# Antibody Fv variants against a bacterial VOC domain-containing protein

The starting design is an antibody Fv that sits with VH over a helix and the loop after it, and VL over the neighbouring strands, of a bacterial VOC domain-containing protein. All structures and binding changes here are computed predictions, unconfirmed by measurement.

Target sequence: MIDHLHLVVQDLKASRRFYGAVLDVLGVPLGGEGEGFFWADELFVSDRHTVAQGELTGRHHLAFQAHDVAMVHAFHAAALAHGGRDNGAPGVRPYHPSYYAAFVLDPDGNNIEAVFHGPAQRSAEAVQITY

Starting design: VH: QVQLVQSGAEVKKPGASVKVSCKASGYGPTDPIINWVRQATGQGLEWMGWISLVNGRAGYAQKFQGRVTMTRNTSISTAYMELSSLRSEDTAVYYCARKRPGTPTGAFDYWGQGTTVTVSS VL: QSVLTQPPSVSAAPGQKVTISCSGSSSNIGIFYVSWYQQLPGTAPKLLIYDNDERPSGIPDRFSGSKSGTSATLGITGLQTGDEADYYCGTWKNFFSPERVFGGGTKLTVL

Backbone model:
Amino acid sequence: MIDHLHLVVQDLKASRRFYGAVLDVLGVPLGGEGEGFFWADELFVSDRHTVAQGELTGRHHLAFQAHDVAMVHAFHAAALAHGGRDNGAPGVRPYHPSYYAAFVLDPDGNNIEAVFHGPAQRSAEAVQITY
Amino acid sequence: QVQLVQSGAEVKKPGASVKVSCKASGYGPTDPIINWVRQATGQGLEWMGWISLVNGRAGYAQKFQGRVTMTRNTSISTAYMELSSLRSEDTAVYYCARKRPGTPTGAFDYWGQGTTVTVSS
Amino acid sequence: QSVLTQPPSVSAAPGQKVTISCSGSSSNIGIFYVSWYQQLPGTAPKLLIYDNDERPSGIPDRFSGSKSGTSATLGITGLQTGDEADYYCGTWKNFFSPERVFGGGTKLTVL
């Protein structure tokens, strides 16, 4: 359904530090980086000076896929160490019986989650485009 | 600090497969992504793909789709690249490479020593 | 053919200056950061320049990088015989494709 998401952030250096650490924990490679932007998988991040809108995206909630409980904990620790603020320690959530997640505010105050769904199956790791 | 140590040279016949290993070692934060780059004799560098040591996700260059498989063994911090249906054009030095840890940059700052693969009749 | 075009060779005398070009397109060099690698004979590549113009620790300042439009340039001043090597530019292939690409390489001869 959603092909990609673009965040416009206030301080790209701070966001790159935060998301770089998060992506390393999740095992997601950078797809590309240049002046005023970077991207990985479905996520694109830029400053307001490199996009036509020129405006911040504003407060959003994003959830990343975690493959196990240990990855949820590693996400939380790495995000807090790299400019994040705690918004929900690793633990079970009531959304379904195996829902295990942590929440951190990014440098812009976006609510960033890593979630492990337990023994559930995913249809795909990411949207992949091949030519 | 960070080291990438590859398996030894291989000689293969056309139609065979080869599996090259790359062991990551060192202290402190490390990039979980191992990239594979090859270089035929007298030729340039050619990116083949990547594998994540933490989750096993891999992505391949279009040219190698269907012939390359990248895997890992997390207990020994080792990535593997297997290339099948070998041809003489696959004769090359195969490198593993990794970006700098701590401050993410897309450039490859750490390289293995290379593994020579020779495909001959 | 390489997505990124470099001259096959360049040469200059010791103490001189040389530049090595890397030509791409608006979909790669025009938007993505460029890196440069040195490969001495019989060795693995070594990172010289990242993020267009930054040097890793241990790389002397006689190596420099720049980018303008869809082209990048590696500059080497005070040439030494030890600089005789192959030089590669590298970047991402295009937007929405996570592939990495390298230039065809440039052989530097120090005469």

Numbering runs sequentially along each chain and follows no antibody scheme. Binder residues are labelled VH or VL.

VH P32, I33, W50, S52 and N55 gather around the target stretch from D24 to P29. Salt bridges join VH K99 to target D24 and VH R57 to target D41, while the CDR-H3 backbone hydrogen-bonds to target R16 and E33. The VL side is largely aromatic: VL F32, Y33 and W92 line the target strand from G31 to G34, and VL F95 and F96 lie near target F44.

## Round 1: VL N52D

VL N52, in CDR-L2, has no lasting contact with the target. The predicted effect of N52D on binding is neutral.

The aspartate finds no partner either, which probably explains why its charge matters little. Elsewhere, VL P98 comes to rest against target P29. The substitution is not kept.

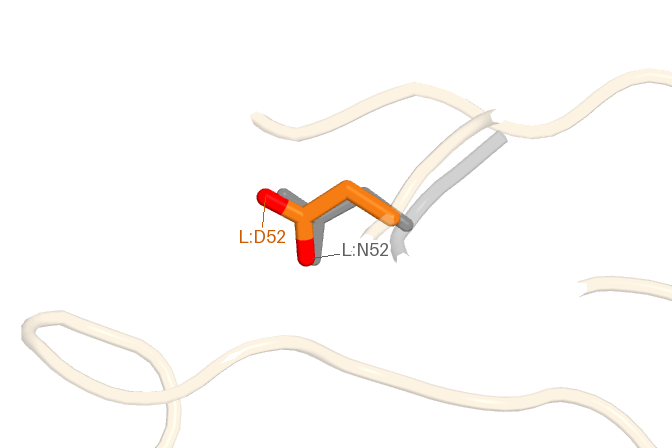
VL N52D, with the old side chain in gray and the new one in orange; target residues, blue in close-ups, are too distant to appear here. Dashes in these pictures mark polar contacts in a single prediction; the description keeps to bonds found in a majority of the models.

## Round 2: VL W92Q

VL W92, in CDR-L3, lies against target G31, G32 and E33 and hydrogen-bonds to the G31 backbone. Swap in glutamine and the Fv is predicted to end up a far weaker binder.

The variant cannot be placed reliably on the target. Glycines leave a strand's backbone exposed, and a broad indole probably covers that flat surface in a way glutamine cannot. The tryptophan stays.

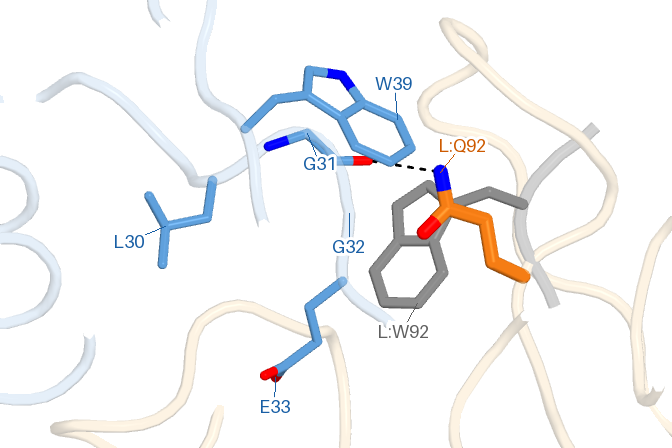
VL W92Q with target L30, G31, G32, E33 and W39.

## Round 3: VL W92G

W92G removes the same VL side chain from its place over target G31 to E33. Once it is in the sequence, affinity is expected to be far lower.

Again no trustworthy binding geometry emerges. Both a polar replacement and outright removal fare badly, suggesting that the large ring itself matters. The starting design remains the best so far.

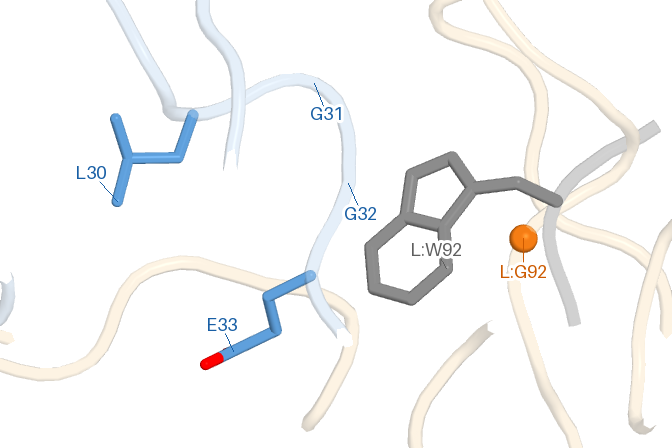
VL W92G beside target L30, G31, G32 and E33.

## Round 4: VL I31H

VL I31, in CDR-L1, only grazes target G34, E35 and F37. The modelled effect of I31H on binding is neutral.

Histidine brushes the same residues, while VL F32 gains contact with target E33 and VL S97 with target Y131. This edge position seems to have room for the ring without making use of it. Isoleucine is retained.

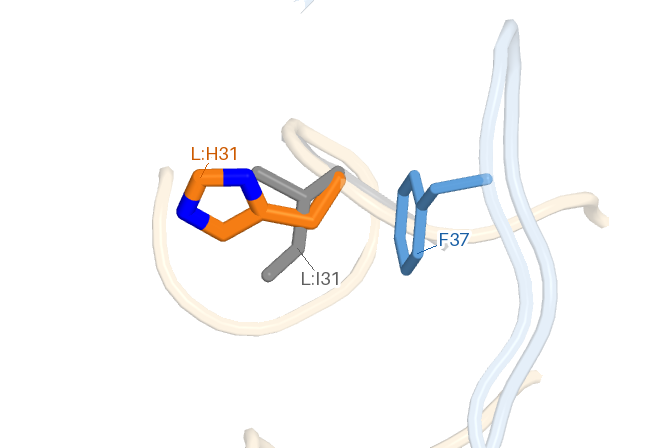
VL I31H near target F37.

## Round 5: VL F96M

VL F96, in CDR-L3, rests against target H4 and F44. With methionine swapped in, the Fv is predicted to bind much like the best design so far.

Methionine makes only glancing contact with target W39 and I129. Giving up the original packing costs little, so the phenyl ring probably contributes modestly. The substitution is not carried forward.

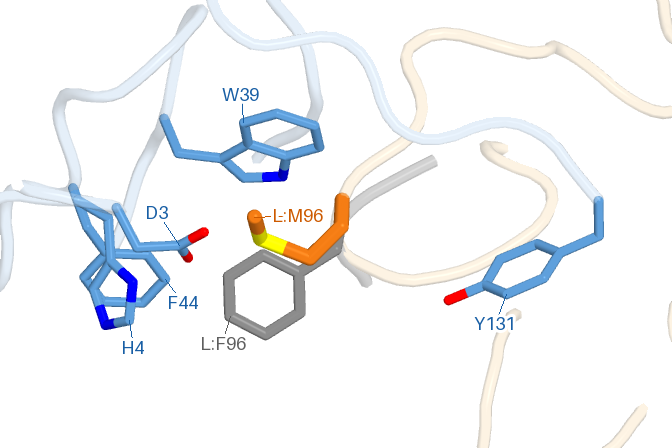
VL F96M among target D3, H4, W39, F44 and Y131.

## Round 6: VH R57N

VH R57, in CDR-H2, forms a salt bridge with target D41 and leans on target E125. Once R57N is in place, computed affinity is far lower.

The prediction settles on no dependable arrangement of the complex. Asparagine is short and uncharged, so it likely cannot replace arginine's reach into these acidic loops. Arginine stays.

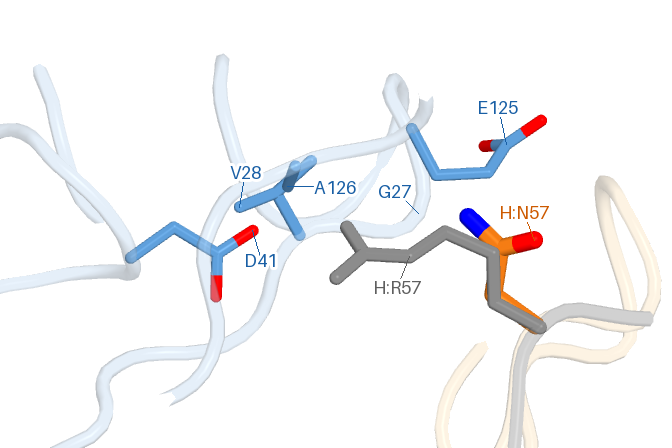
VH R57N with target G27, V28, D41, E125 and A126.

## Round 7: VL F95W

VL F95, in CDR-L3, sits in an aromatic patch formed by target F37, W39 and F44. The effect of F95W on binding is predicted to be neutral.

Tryptophan engages the same residues. The patch appears to accept either ring, with no reward for extra size, and the design keeps phenylalanine.

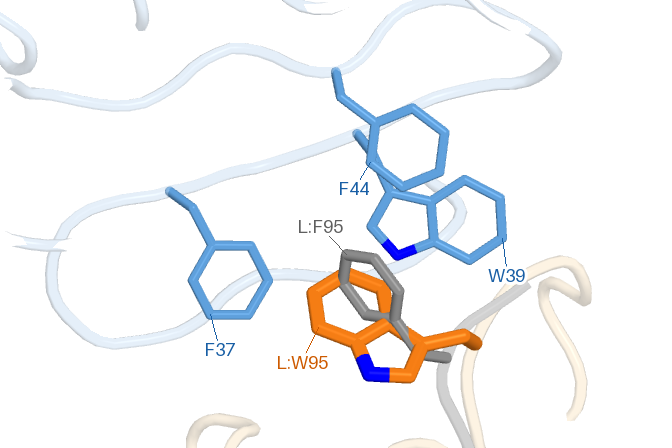
VL F95W beside target F37, W39 and F44.

## Round 8: VH P104I

VH P104, in CDR-H3, meets the target through a hydrogen bond from its backbone to target R16. Swap in isoleucine and the Fv is modelled as a stronger binder.

In place of that bond, isoleucine nestles against target R16, L30 and F38. Its branched side chain probably fills a hydrophobic spot between helix and strands that proline leaves open, though a freer loop backbone may also help. VH P104I is carried forward.

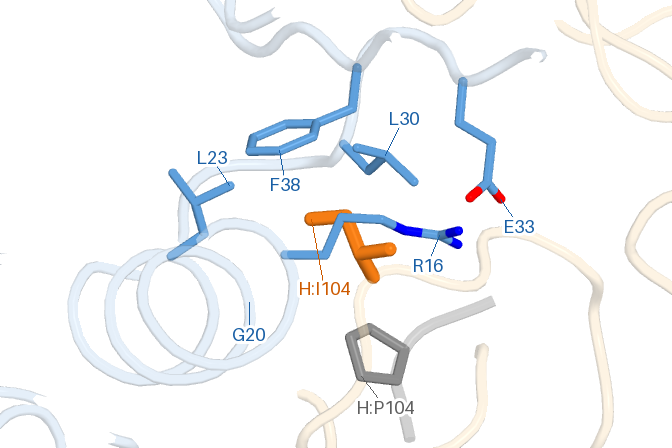
VH P104I among target R16, G20, L23, L30, E33 and F38.

## Round 9: VL D51S

In the best design so far, VL D51 of CDR-L2 forms a salt bridge with target R16, while lying near the like charge of target E33. The predicted effect of D51S on binding is strongly negative.

The variant's placement is too uncertain to describe. Serine should relieve any repulsion from target E33, so the result suggests that pairing with R16 is worth more. Aspartate is retained.

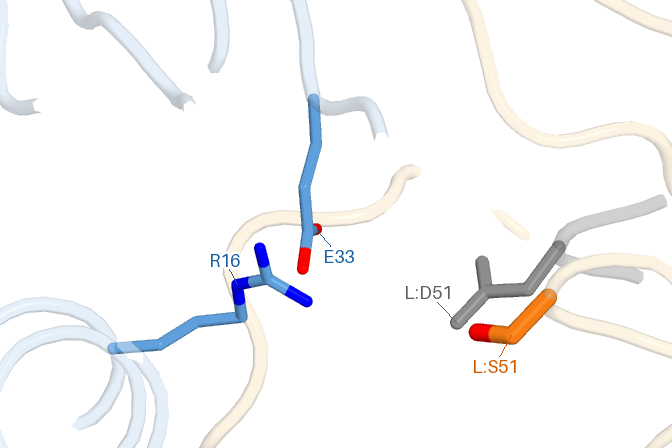
VL D51S with target R16 and E33.

## Round 10: VL Y33N

VL Y33, in CDR-L1, lies along target E33, G34 and E35 and shares a backbone-to-backbone hydrogen bond with E33. With asparagine swapped in, the Fv is expected to be a much weaker binder.

No reliable bound structure results. Asparagine could in principle make the same backbone bond, so the likelier loss is the ring that covers the strand and may hold the backbones together. Tyrosine stays.

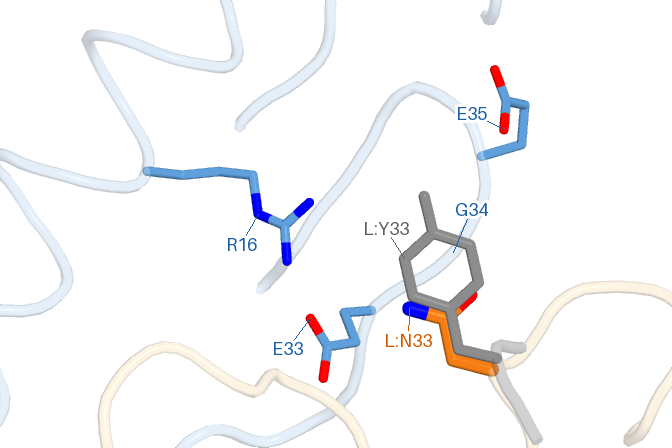
VL Y33N, with the variant overlaid on the earlier design's pose, beside target R16, E33, G34 and E35.

## Round 11: VL F96Y

VL F96 now touches target H4, F44 and I129, and F96Y adds a hydroxyl to its ring. Once this substitution is in the sequence, predicted affinity is higher.

Tyrosine lies against target I129 and Y131, at the end of the chain. A ring with a polar tip may suit this probably more exposed site better than phenylalanine or the methionine of round 5, although no new hydrogen bond appears. VL F96Y joins VH P104I in the best design so far.

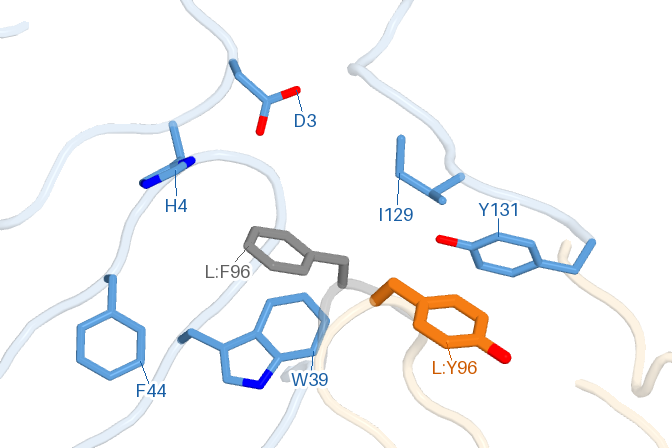
VL F96Y among target D3, H4, W39, F44, I129 and Y131.

## Round 12: VL P98E

VL P98, in CDR-L3, lightly brushes target P29, L30, G31 and W39. The computed effect of P98E on binding is negative.

Glutamate only skims target G31, W39 and Q128. VH S52 loses a hydrogen bond to the target G27 backbone, while the VH I104 backbone gains one to target R16. Proline may help shape CDR-L3, and a charge is probably a poor match for its mostly nonpolar surroundings. The substitution is dropped.

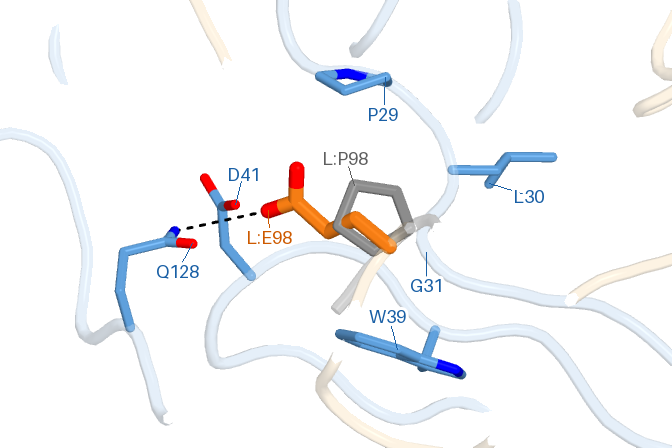
VL P98E with target P29, L30, G31, W39, D41 and Q128.

## Round 13: VL D51H

D51H puts an imidazole where VL D51 pairs with target R16, next to target E33. Swap it in and the Fv is predicted to end up a far weaker binder.

The complex cannot be modelled with any certainty. Histidine is bulkier than serine but likewise lacks a negative charge, which points again to the lost salt bridge. Aspartate stays.

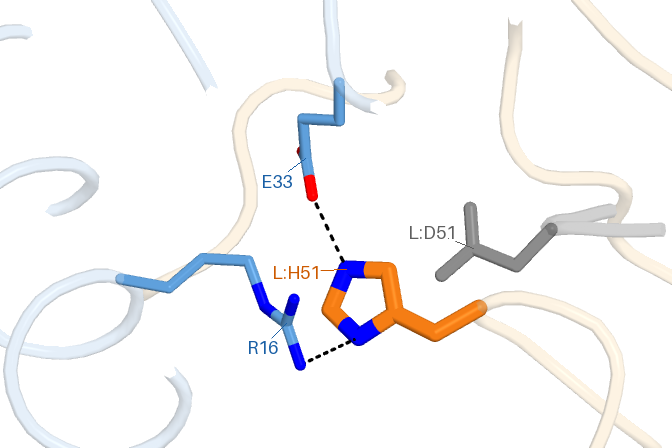
VL D51H near target R16 and E33.

## Round 14: VL D51L

D51L replaces the same VL aspartate, beside target R16 and E33, with a nonpolar side chain of similar shape. With it in the sequence, affinity is expected to be far lower.

Leucine does settle against target R16, but it cannot form a salt bridge. Serine, histidine and leucine differ widely in size and polarity, so the missing charge is the simplest explanation for their shared result. The substitution is not kept.

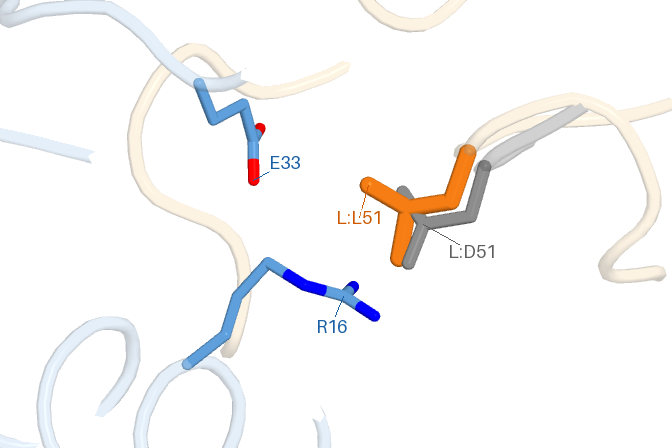
VL D51L, with the old binder overlaid on the new pose, beside target R16 and E33.

## Round 15: VL I31L

VL I31 still sits at the fringe of target G34, E35 and F37, and I31L moves its branch point outward. The modelled effect on binding is negative.

Leucine keeps the same faint contacts. Framework residue VH Q62 loses its hydrogen bond to the target Y131 backbone, and the VH I104 backbone gains one to target R16. These contacts do not clearly explain the decline, especially as histidine is tolerated in round 4. Isoleucine is retained.

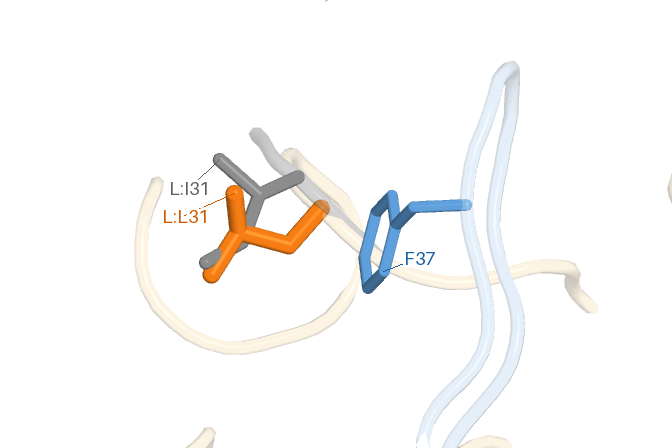
VL I31L near target F37.

## Round 16: VH G102N

VH G102, in CDR-H3, hydrogen-bonds through its backbone to target D24. Swap in asparagine and the Fv is predicted to become a stronger binder.

Asparagine preserves that bond, packs against target A21 and H82, and hydrogen-bonds to H82. The gain likely comes from reaching surface that glycine cannot, and it holds even though VH Q62 and VL Y96 lose their contacts with target Y131. VH G102N is kept.

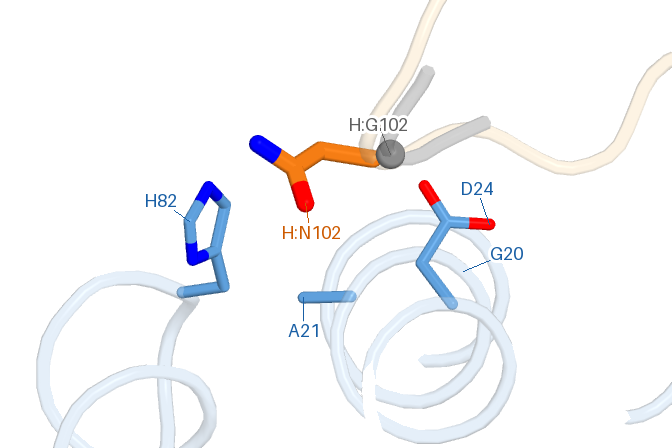
VH G102N with target G20, A21, D24 and H82.

## The final design

The best design overall carries VH G102N, VH P104I and VL F96Y. It is predicted to bind far better than the starting design, and its interface is modelled with confidence.

Final sequence: VH: QVQLVQSGAEVKKPGASVKVSCKASGYGPTDPIINWVRQATGQGLEWMGWISLVNGRAGYAQKFQGRVTMTRNTSISTAYMELSSLRSEDTAVYYCARKRPNTITGAFDYWGQGTTVTVSS VL: QSVLTQPPSVSAAPGQKVTISCSGSSSNIGIFYVSWYQQLPGTAPKLLIYDNDERPSGIPDRFSGSKSGTSATLGITGLQTGDEADYYCGTWKNFYSPERVFGGGTKLTVL

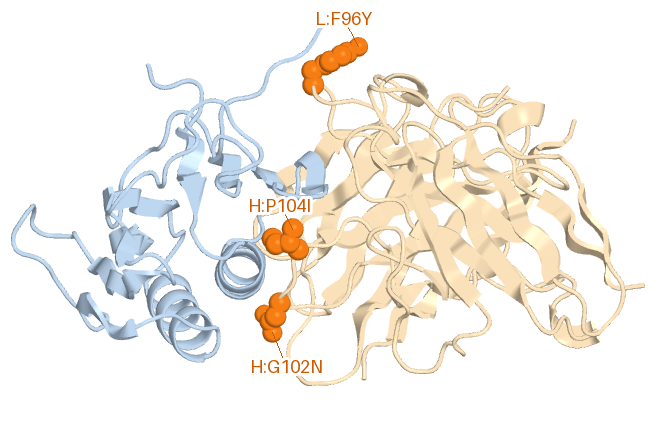
The whole final complex, with the target in pale blue, the binder in pale orange and the side chains that differ from the start as orange spheres.

## What this target wants from a binder

The predictions favor large aromatic side chains over the target's glycine-rich strand, G31 to G34. VL W92 and VL Y33 supply them, and the smaller replacements tried there are very costly. The neighbouring aromatic patch accepts phenylalanine or tryptophan at VL 95.

They also favor complementary charges: arginine at VH 57 for target D41, and aspartate at VL 51 near target R16. The latter salt bridge is absent from the starting and final models, so its role is less certain, but every replacement tried at VL 51 sharply lowers predicted binding. VH K99 and the VH contacts around target G27 and P29 remain part of the interface, though no round tests them.

In CDR-H3, the predictions favor side chains that reach more of the target: a branched hydrophobic residue at VH 104 against target L30 and F38, and asparagine at VH 102 for target H82. Tyrosine is preferred at VL 96, although the final contacts do not show why.

The changes to avoid are stripping the rings from VL 33 or VL 92, removing the charge at VH 57 or VL 51, and placing glutamate at VL 98 or leucine at VL 31. Those last positions hardly touch the target, yet changing them can still weaken predicted binding.